The target is an ABM domain-containing protein: MMAQTPEPPYYAVIFTSLRTDGDQGYAEAAERMVELAREQPGFLGVESARGEDGLGITVSYWASEAAILAWKHHPEHSAIRERGRSTWYAACNTRVCKVERAYEFKQ

The starting antibody Fv, numbered sequentially along each chain, is: VH: QVQLQESGPGLVKPSQTLSLTCSFSGFSLSDSSRIFGWIRQPSGKGLEWLAYISRSGSTHYNPSLKSRLTISKDTSKNQVSLKITSVTAADTAVYFCARVNYNSFAYWGQGTLVTVSS VL: DIQMTQSTSSLSASVGDRVTITCRASQRINGLLAWYQQKPGKAVKLLIYYASRLQSGVPSRFSGSGSGTDYTLTISSLQQEDFATYFCQQGFSIPQTFGQGTKLEIK

Modelled complex:
């Protein structure tokens, strides 16, 4: 589903990953992380998609860099990020971006 | 229909602990419910945010009262509670609980008056 | 802490008037601004979130605008039931803070 964000500026965290084979608890963990993120101060929304080739992109939106940092250091999120590097992802990267302009269209 | 209702002691003596409970209907704490908070309003004054608790159990407190506040939840009773220790006359206020959506307090209880008096 | 200032504490108006209430933040809050209506003996009601988004069930005569540090609530044609106190609130950072309120009274 599409995130509803306020007028810019705000921040986007782009997490791009390539999955290994097998679920290995990934689906449940991913759902849990979205639930936890929604509860964090400064969280504005999240969008995610994954292709059949295992390439996935998750974009989370945040009111401030401080909110991003606090989320990065959340104990449960830290534990899940560690498990991802050892188990679920063949490769991944994270890009922290400032959103300066945004435009909406809806039929 | 989402509803929140505060329950409190009405009168508390100085130095005692003030305990408040928020009960809700129209949704369950075990569902995808989000953040719940407490706000207070002294007579004729503005609103002051006190604390909030997330579904996951993470807590946040207003720094001005942080050591005196404890927020907790009981999902089996569908309740969120607030305790304020060592109360003084300055803690006399109407206390509200609220549910948070989009960084705003989307649903509020009716409020409960607590008076701190000897 | 972010201080929220409503420069007008009391405002007199008549049914049918267009009313504007202002709110200023001590620093930029990126549109994470809400407006509330408070009447004696009733639950506080959220009117506007994200500075300009109308809460479900709120009449369309209510609208919000602004960005950065300066925000406004507008009632396009005042109704009898709109006489109340109006508060702004920033949701950008903890502690969450409110304006001191603007009481709208019948002229």
């Amino acid at each position: 589903m599409m995130a509803q964000t306020p007028e810019p500026p705000y921040y986007a965290v782009i997490f791009t990953s390539l999955r290994t084979d097998g679920d290995q608890g990934y689906a449940e963990a991913a759902e849990r992380m979205v639930e936890l993120a929604r509860e964090q101060p400064g969280f504005l929304g999240v969008e995610s998609a994954r292709g059949e080739d295992g390439l996935g992109i998750t974009v989370s939106y945040w009111a401030s860099e401080a909110a991003i940092l606090a989320w990065k250091h959340h104990p449960e999120h830290s534990a899940i990020r560690e498990r991802g590097r050892s188990t679920w992802y063949a490769a991944c990267n994270t890009r922290v971006c400032k959103v300066e302009r945004a435009y909406e269209f809806k039929q | 229909q989402v509803q929140l209702q505060e329950s409190g002691p009405g009168l508390v003596k100085p130095s005692q602990t003030l305990s408040l409970t928020c009960s809700f209907s129209g949704f369950s704490l075990s569902d995808s419910s989000r953040i719940f908070g407490w706000i207070r309003q002294p007579s004729g004054k503005g609103l002051e945010w006190l604390a909030y608790i997330s579904r996951s159990g993470s807590t946040h407190y207003n720094p001005s009262l942080k050591s005196r506040l404890t927020i907790s939840k009981d999902t089996s009773k569908n309740q969120v509670s607030l305790k304020i220790t060592s109360v003084t006359a300055a803690d006399t206020a109407v206390y509200f609980c609220a549910r948070v959506n989009y960084n705003s307090f989307a649903y509020w209880g009716q409020g409960t008056l607590v008076t701190v008096s000897s | 802490d972010i201080q929220m200032t409503q420069s007008t504490s009391s405002l007199s108006a008549s049914v049918g008037d267009r009313v504007t209430i202002t709110c200023r933040a001590s620093q930029r809050i990126n549109g994470l601004l809400a407006w509330y209506q408070q009447k004696p003996g009733k639950a506080v009601k959220l009117l506007i979130y994200y500075a300009s988004r109308l809460q479900s069930g709120v009449p369309s005569r209510f609208s919000g605008s602004g960005s950065g540090t300066d925000y406004t609530l507008t009632i396009s044609s005042l109704q009898q039931e709109d006489f109340a106190t109006y508060f702004c609130q920033q949701g950008f950072s903890i502690p969450q803070t409110f304006g001191q309120g603007t009481k709208l009274e019948i002229k």

All structures and binding effects here are computed, not measured.

The first trial puts leucine in place of light-chain Phe92, which rests against target Ala63 and Ser64, and threonine in place of light-chain Ile94, which lies on target Pro41. The pair is predicted to impair binding, so the starting design remains the incumbent. The variant has no reliable pose. Both changes remove nonpolar surface, and either could be responsible.

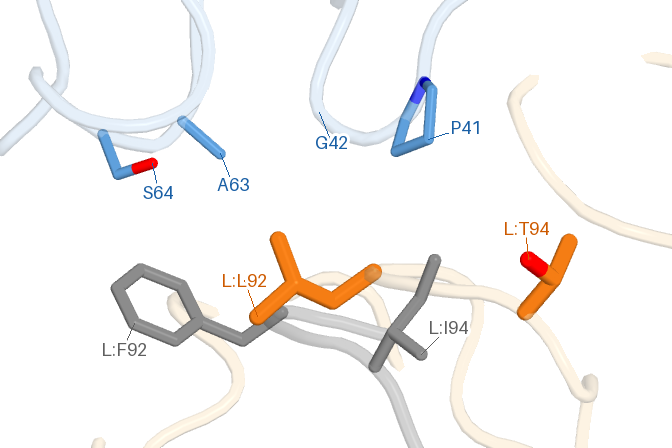
Leucine and threonine in place of light-chain Phe92 and Ile94, with old side chains gray, new ones orange, and target Pro41, Gly42, Ala63 and Ser64 blue. Each close-up shows one of several predicted models, with close polar atoms joined by dashes; the text goes by what most predictions agree on, which may be fewer bonds.

The next trial tests valine in place of light-chain Phe92, the ring against target Ala63 and Ser64. Adding this change is expected to make binding weaker, and it is dropped. The complex cannot be modelled with confidence; valine may be too short to cover the patch.

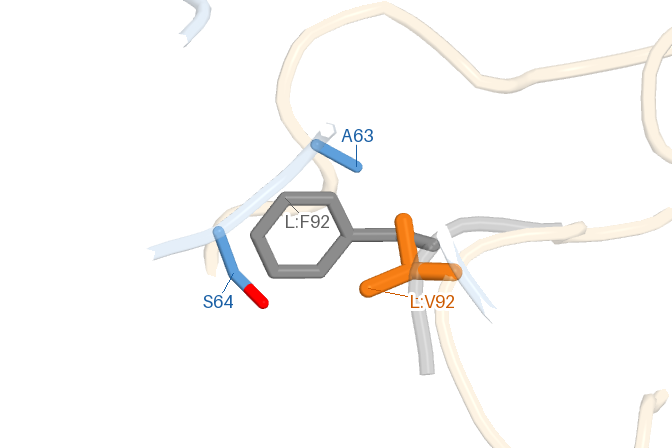
Valine in place of light-chain Phe92, by target Ala63 and Ser64.

Trial 3 combines arginine in place of heavy-chain Ser54, which touches and hydrogen-bonds to target Glu39, with asparagine in place of light-chain Phe92, over target Ala63 and Ser64. The combination is a predicted loss for binding and is discarded. No dependable pose emerges. Arginine complements glutamate's charge but may not fit where serine does, and losing the ring could matter too.

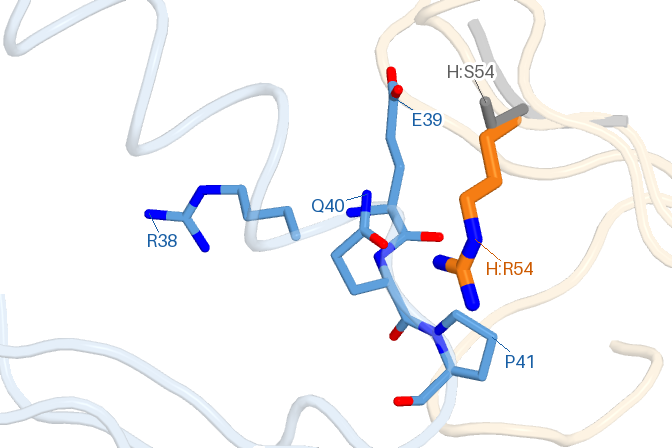
Arginine in place of heavy-chain Ser54, overlaid on the earlier pose, with target Arg38 to Pro41.

Trial 4 puts tyrosine in place of heavy-chain Arg34, which has no stable target contact, and leucine in place of light-chain Ile94, on target Pro41. This variant is predicted to be a stronger binder and becomes the incumbent. Tyr34 likewise makes no stable contact, and Leu94 still covers the proline, so the contacts do not explain the gain.

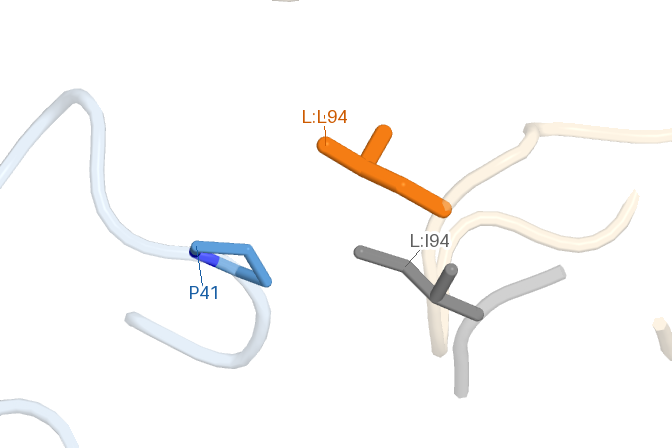
Leucine in place of light-chain Ile94, by target Pro41.

Trial 5 has glutamine in place of light-chain Tyr50 and lysine in place of light-chain Arg53. The tyrosine lies against target Thr5, Pro6 and Leu44 and hydrogen-bonds to the Gln4 backbone. The arginine bonds to the target's Thr5 backbone and forms a salt bridge with its Glu104. These changes are computed to impair binding severely and are rejected. The pose is uncertain. Lysine keeps the charge, so the cost may lie in losing the ring, arginine's reach and hydrogen bonding, or both.

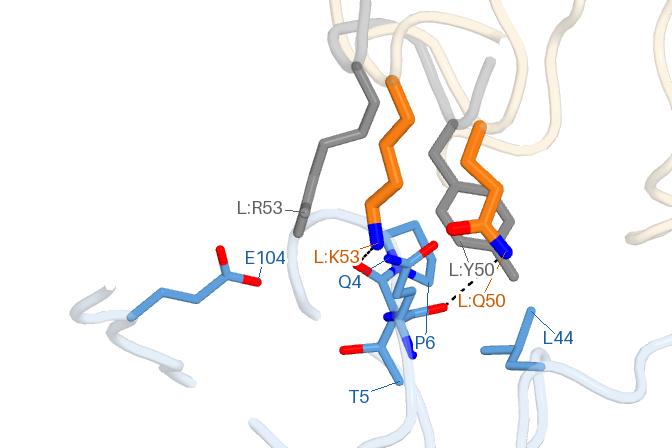
Glutamine and lysine in place of light-chain Tyr50 and Arg53, by target Gln4, Thr5, Pro6, Leu44 and Glu104.

Trial 6 pairs glutamine in place of heavy-chain Ser33, which grazes target Arg38, with glycine in place of light-chain Leu94, on target Pro41. Adding them is expected to make binding much weaker, and the incumbent stands. No reliable pose is found. Glycine offers the proline no side chain and may loosen the loop, though the glutamine could share the blame.

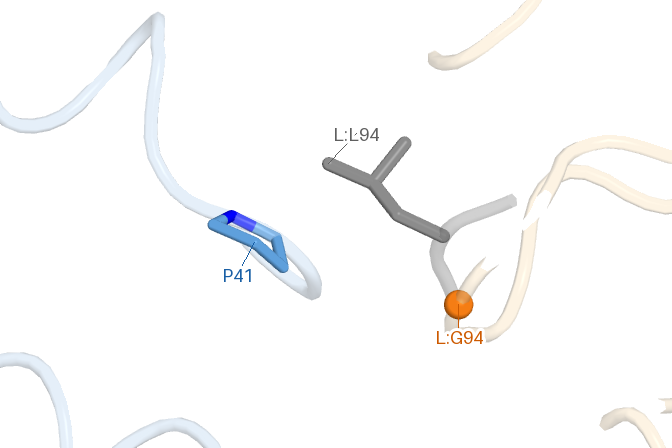
Glycine in place of light-chain Leu94, by target Pro41.

Trial 7 puts lysine in place of heavy-chain Arg55, salt-bridged to target Glu35, and valine in place of light-chain Phe92, against target Ala63 and Ser64. The pair is computed to be roughly binding-neutral and is not kept. Lys55 only brushes target Glu35 and Glu39, and Val92 skims target Pro41, Gly42 and Ala63. Heavy-chain Ser33 now settles against target Arg38, perhaps offsetting these thinner contacts.

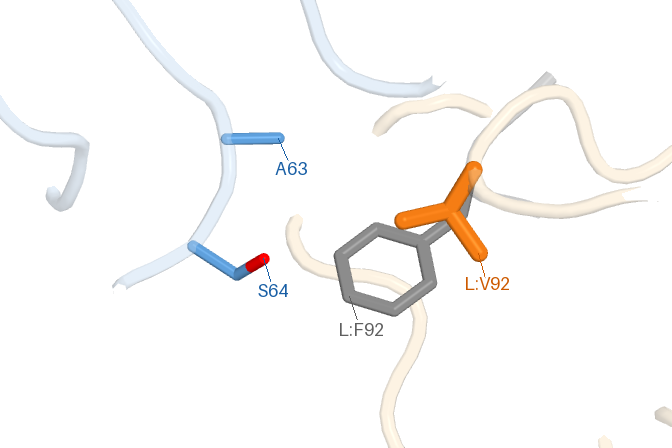
Valine in place of light-chain Phe92, near target Ala63 and Ser64.

Trial 8 tests tryptophan in place of light-chain Tyr50, which covers target Thr5, Pro6 and Leu44 and bonds to the Gln4 backbone. The variant is modelled as a far stronger binder and becomes the incumbent. Trp50 lies along target Gln4, Thr5 and Pro6, where its broader ring plausibly repays the lost hydrogen bond. Elsewhere, heavy-chain Arg55 gains a backbone hydrogen bond to target Glu39, heavy-chain Ser58 loses its bond to that residue, and light-chain Leu94 loses its packing against target Pro41.

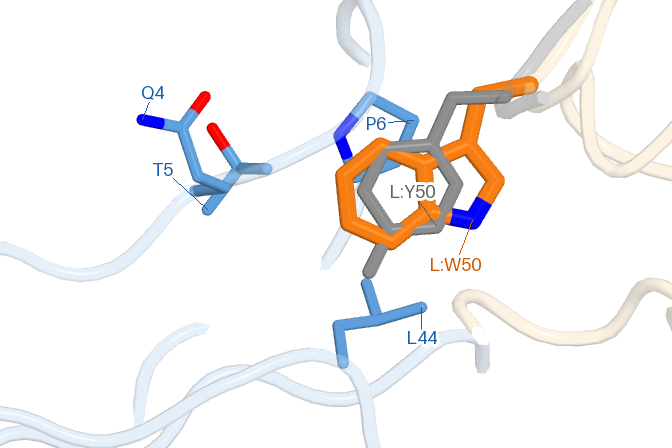
Tryptophan in place of light-chain Tyr50, by target Gln4, Thr5, Pro6 and Leu44.

Trial 9 gives the new incumbent valine in place of light-chain Phe92, which still rests on target Ala63 and Ser64. This is predicted to impair binding greatly and is dropped. Val92 merely grazes target Pro41 and Gly42. Heavy-chain Arg55 and Ser56 lose their backbone bonds to target Glu39, although heavy-chain Ser58 regains its bond. Such distant effects suggest that the ring helps orient the whole Fv.

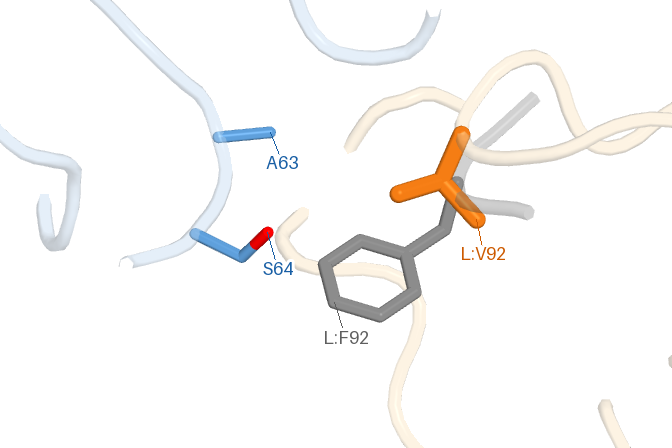
Valine in place of light-chain Phe92, beside target Ala63 and Ser64.

Trial 10 tries tryptophan in place of light-chain Phe92, at the same target patch of Ala63 and Ser64. Adding it makes modelled binding much weaker, so phenylalanine stays. There is no trustworthy pose, but the double ring may be too bulky here.

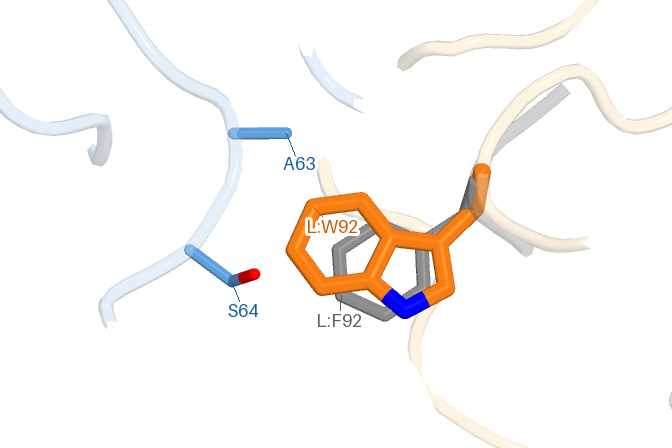
Tryptophan in place of light-chain Phe92, by target Ala63 and Ser64.

Trial 11 puts leucine in place of light-chain Trp50, which spans target Gln4, Thr5 and Pro6. The change is a large predicted loss for binding and is rejected. The variant cannot be placed reliably. Hydrophobicity alone seems a poor substitute for a broad, flat face.

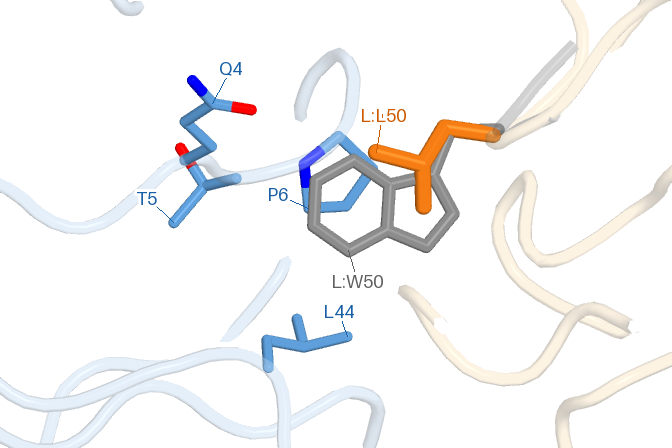
Leucine in place of light-chain Trp50, by target Gln4, Thr5, Pro6 and Leu44.

Trial 12 has threonine in place of light-chain Trp50, along that same target stretch. This variant is expected to be a far weaker binder, and tryptophan stays. Its pose is also unresolved; a small polar side chain presumably leaves most of the stretch uncovered.

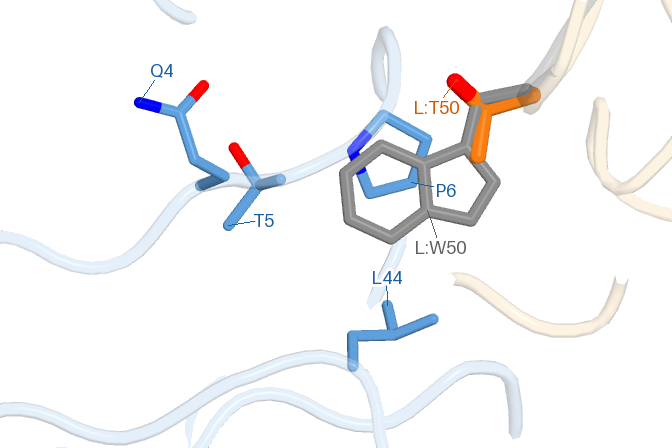
Threonine in place of light-chain Trp50, overlaid on the earlier pose, with target Gln4, Thr5, Pro6 and Leu44.

Trial 13 puts asparagine in place of light-chain Gly31, which has no lasting target contact. This is predicted to improve binding, and the variant becomes the incumbent. Asn31 hydrogen-bonds to the backbone of target Glu7 and Pro8, while heavy-chain His60 and light-chain Leu94 pick up packing against target Pro41. The amide apparently reaches backbone groups that glycine leaves unused.

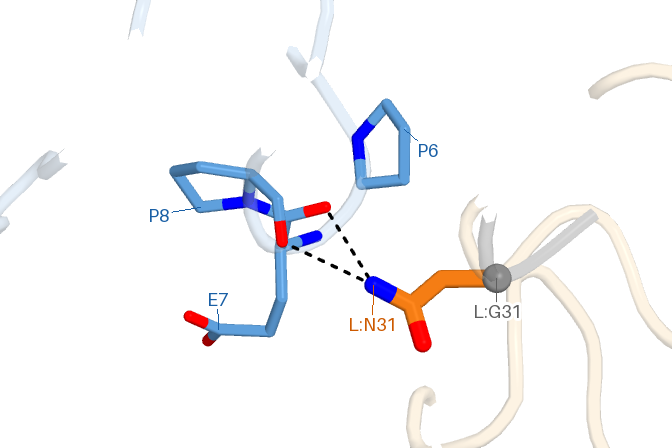
Asparagine in place of light-chain Gly31, by target Pro6, Glu7 and Pro8.

Trial 14 tests asparagine in place of heavy-chain Ile35, which leans on target Glu39. Adding it is expected to make binding much weaker, and it is discarded. Asn35 scarcely reaches target Arg38 and Glu39, and heavy-chain His60 loses its packing with target Pro41. Glutamate has a nonpolar stem behind its charged tip, which isoleucine may support better than an amide does.

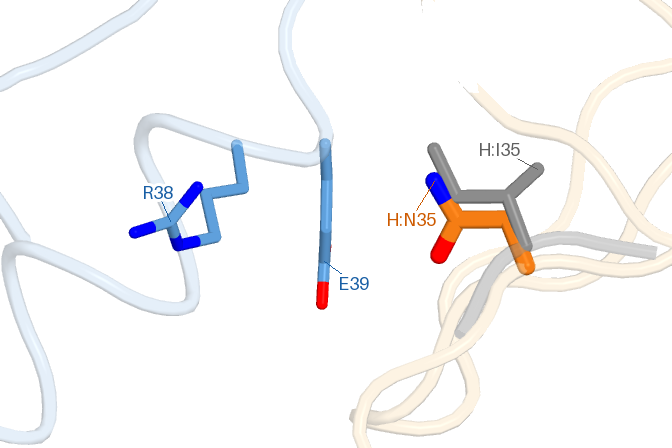
Asparagine in place of heavy-chain Ile35, by target Arg38 and Glu39.

Trial 15 combines asparagine in place of heavy-chain Ser58, which bonds to target Glu39 in this incumbent, with tyrosine in place of light-chain Trp50, along target Gln4 to Pro6. Together they are a large computed loss for binding, and neither is kept. No clear pose results. Undoing the change from trial 8 is a likely cost, but the asparagine's share is unknown.

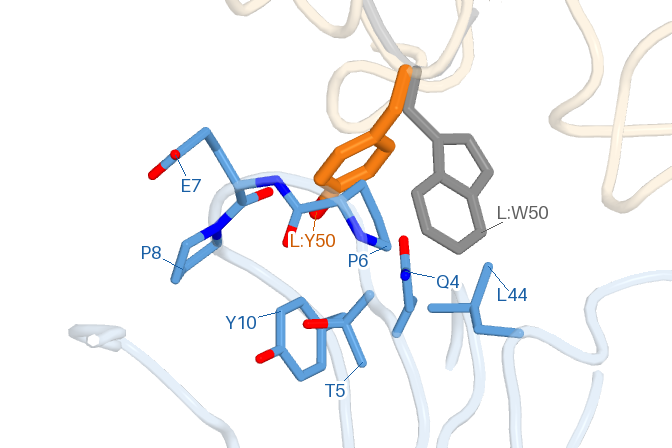
Tyrosine in place of light-chain Trp50, overlaid on the earlier pose, with target Gln4 to Pro8, Tyr10 and Leu44.

Trial 16 puts histidine in place of heavy-chain Ser58, bonded to target Glu39, and alanine in place of heavy-chain Asn103, bonded to the backbone of target Phe43. The variant is predicted to be a far weaker binder, and the incumbent stands. Its pose is uncertain. Alanine's side chain cannot hydrogen-bond and histidine may crowd the glutamate, so either could contribute.

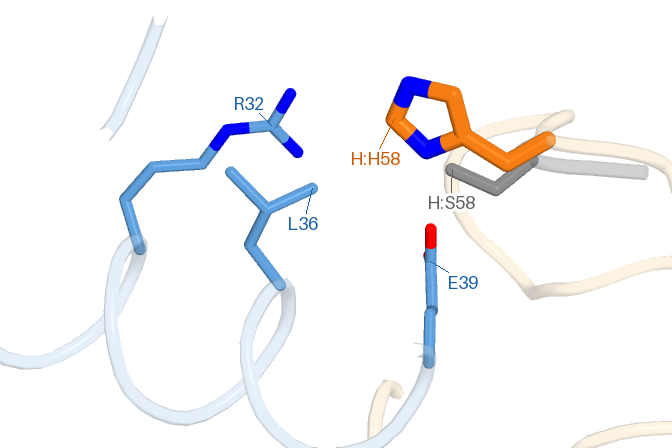
Histidine in place of heavy-chain Ser58, by target Arg32, Leu36 and Glu39.

Trial 17 has lysine in place of heavy-chain Arg55, which lies against target Glu35 in a salt bridge, and tryptophan in place of light-chain Gln96, which has no stable target contact. The pair is predicted to improve binding and is kept. Lys55 lacks the salt bridge but makes a backbone hydrogen bond to target Glu39, and Trp96 makes no stable contact. These contacts do not explain the gain, and neither change can be credited alone.

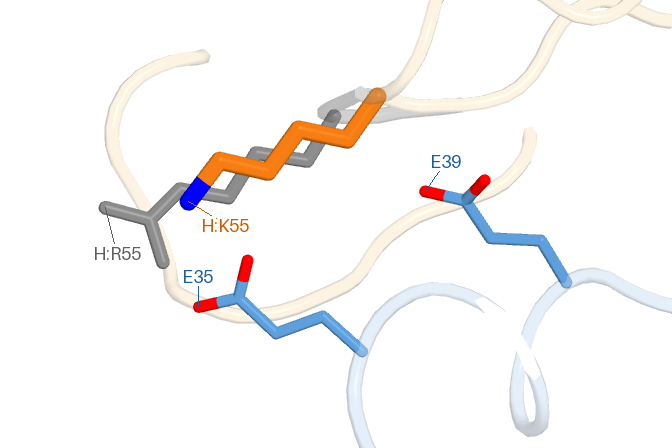
Lysine in place of heavy-chain Arg55, by target Glu35 and Glu39.

This variant is the best overall, with a confidently modelled interface and far better predicted binding than the start. It carries heavy-chain Tyr34 and Lys55 and light-chain Asn31, Trp50, Leu94 and Trp96: VH: QVQLQESGPGLVKPSQTLSLTCSFSGFSLSDSSYIFGWIRQPSGKGLEWLAYISKSGSTHYNPSLKSRLTISKDTSKNQVSLKITSVTAADTAVYFCARVNYNSFAYWGQGTLVTVSS VL: DIQMTQSTSSLSASVGDRVTITCRASQRINNLLAWYQQKPGKAVKLLIYWASRLQSGVPSRFSGSGSGTDYTLTISSLQQEDFATYFCQQGFSLPWTFGQGTKLEIK

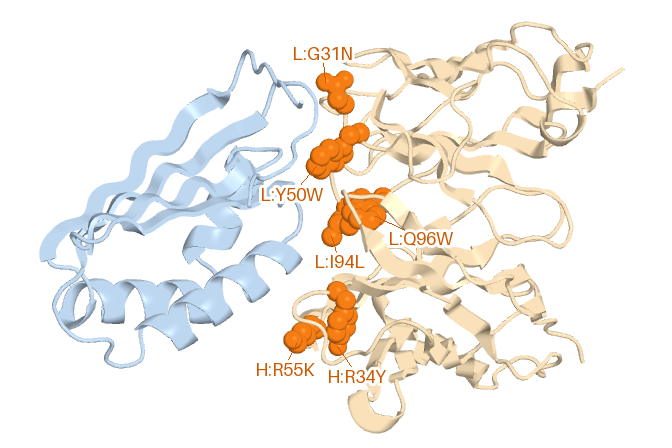
The final complex, with the target pale blue, the binder pale orange and side chains that differ from the start as orange spheres.

The predictions favor a binder that holds the target's N-terminal loop with its light chain and surrounds target Glu39 with its heavy chain. On the light chain, the clearest preferences are tryptophan at 50 along target Gln4 to Pro6, asparagine at 31 for the backbone of target Glu7 and Pro8, and phenylalanine at 92 against target Ala63 and Ser64. Supporting contacts come from light-chain Arg53 at target Thr5 and Glu104, light-chain Leu32 on target Pro6 and Leu44, and an aliphatic side chain at light-chain 94 on target Pro41.

On the heavy chain, the predictions favor nonpolar Ile35 against target Glu39. The best model also keeps the small hydrogen-bonding Ser54 and Ser56 at that glutamate and Asn103 at the target's Phe43 backbone, though no trial isolates them. The salt bridge to target Glu35 appears dispensable. The predictions argue against smaller side chains at light-chain 50, valine or tryptophan at light-chain 92, and asparagine at heavy-chain 35. With less certainty, because the changes come in pairs, they also disfavor glycine or threonine at light-chain 94 and larger residues at heavy-chain 54 and 58.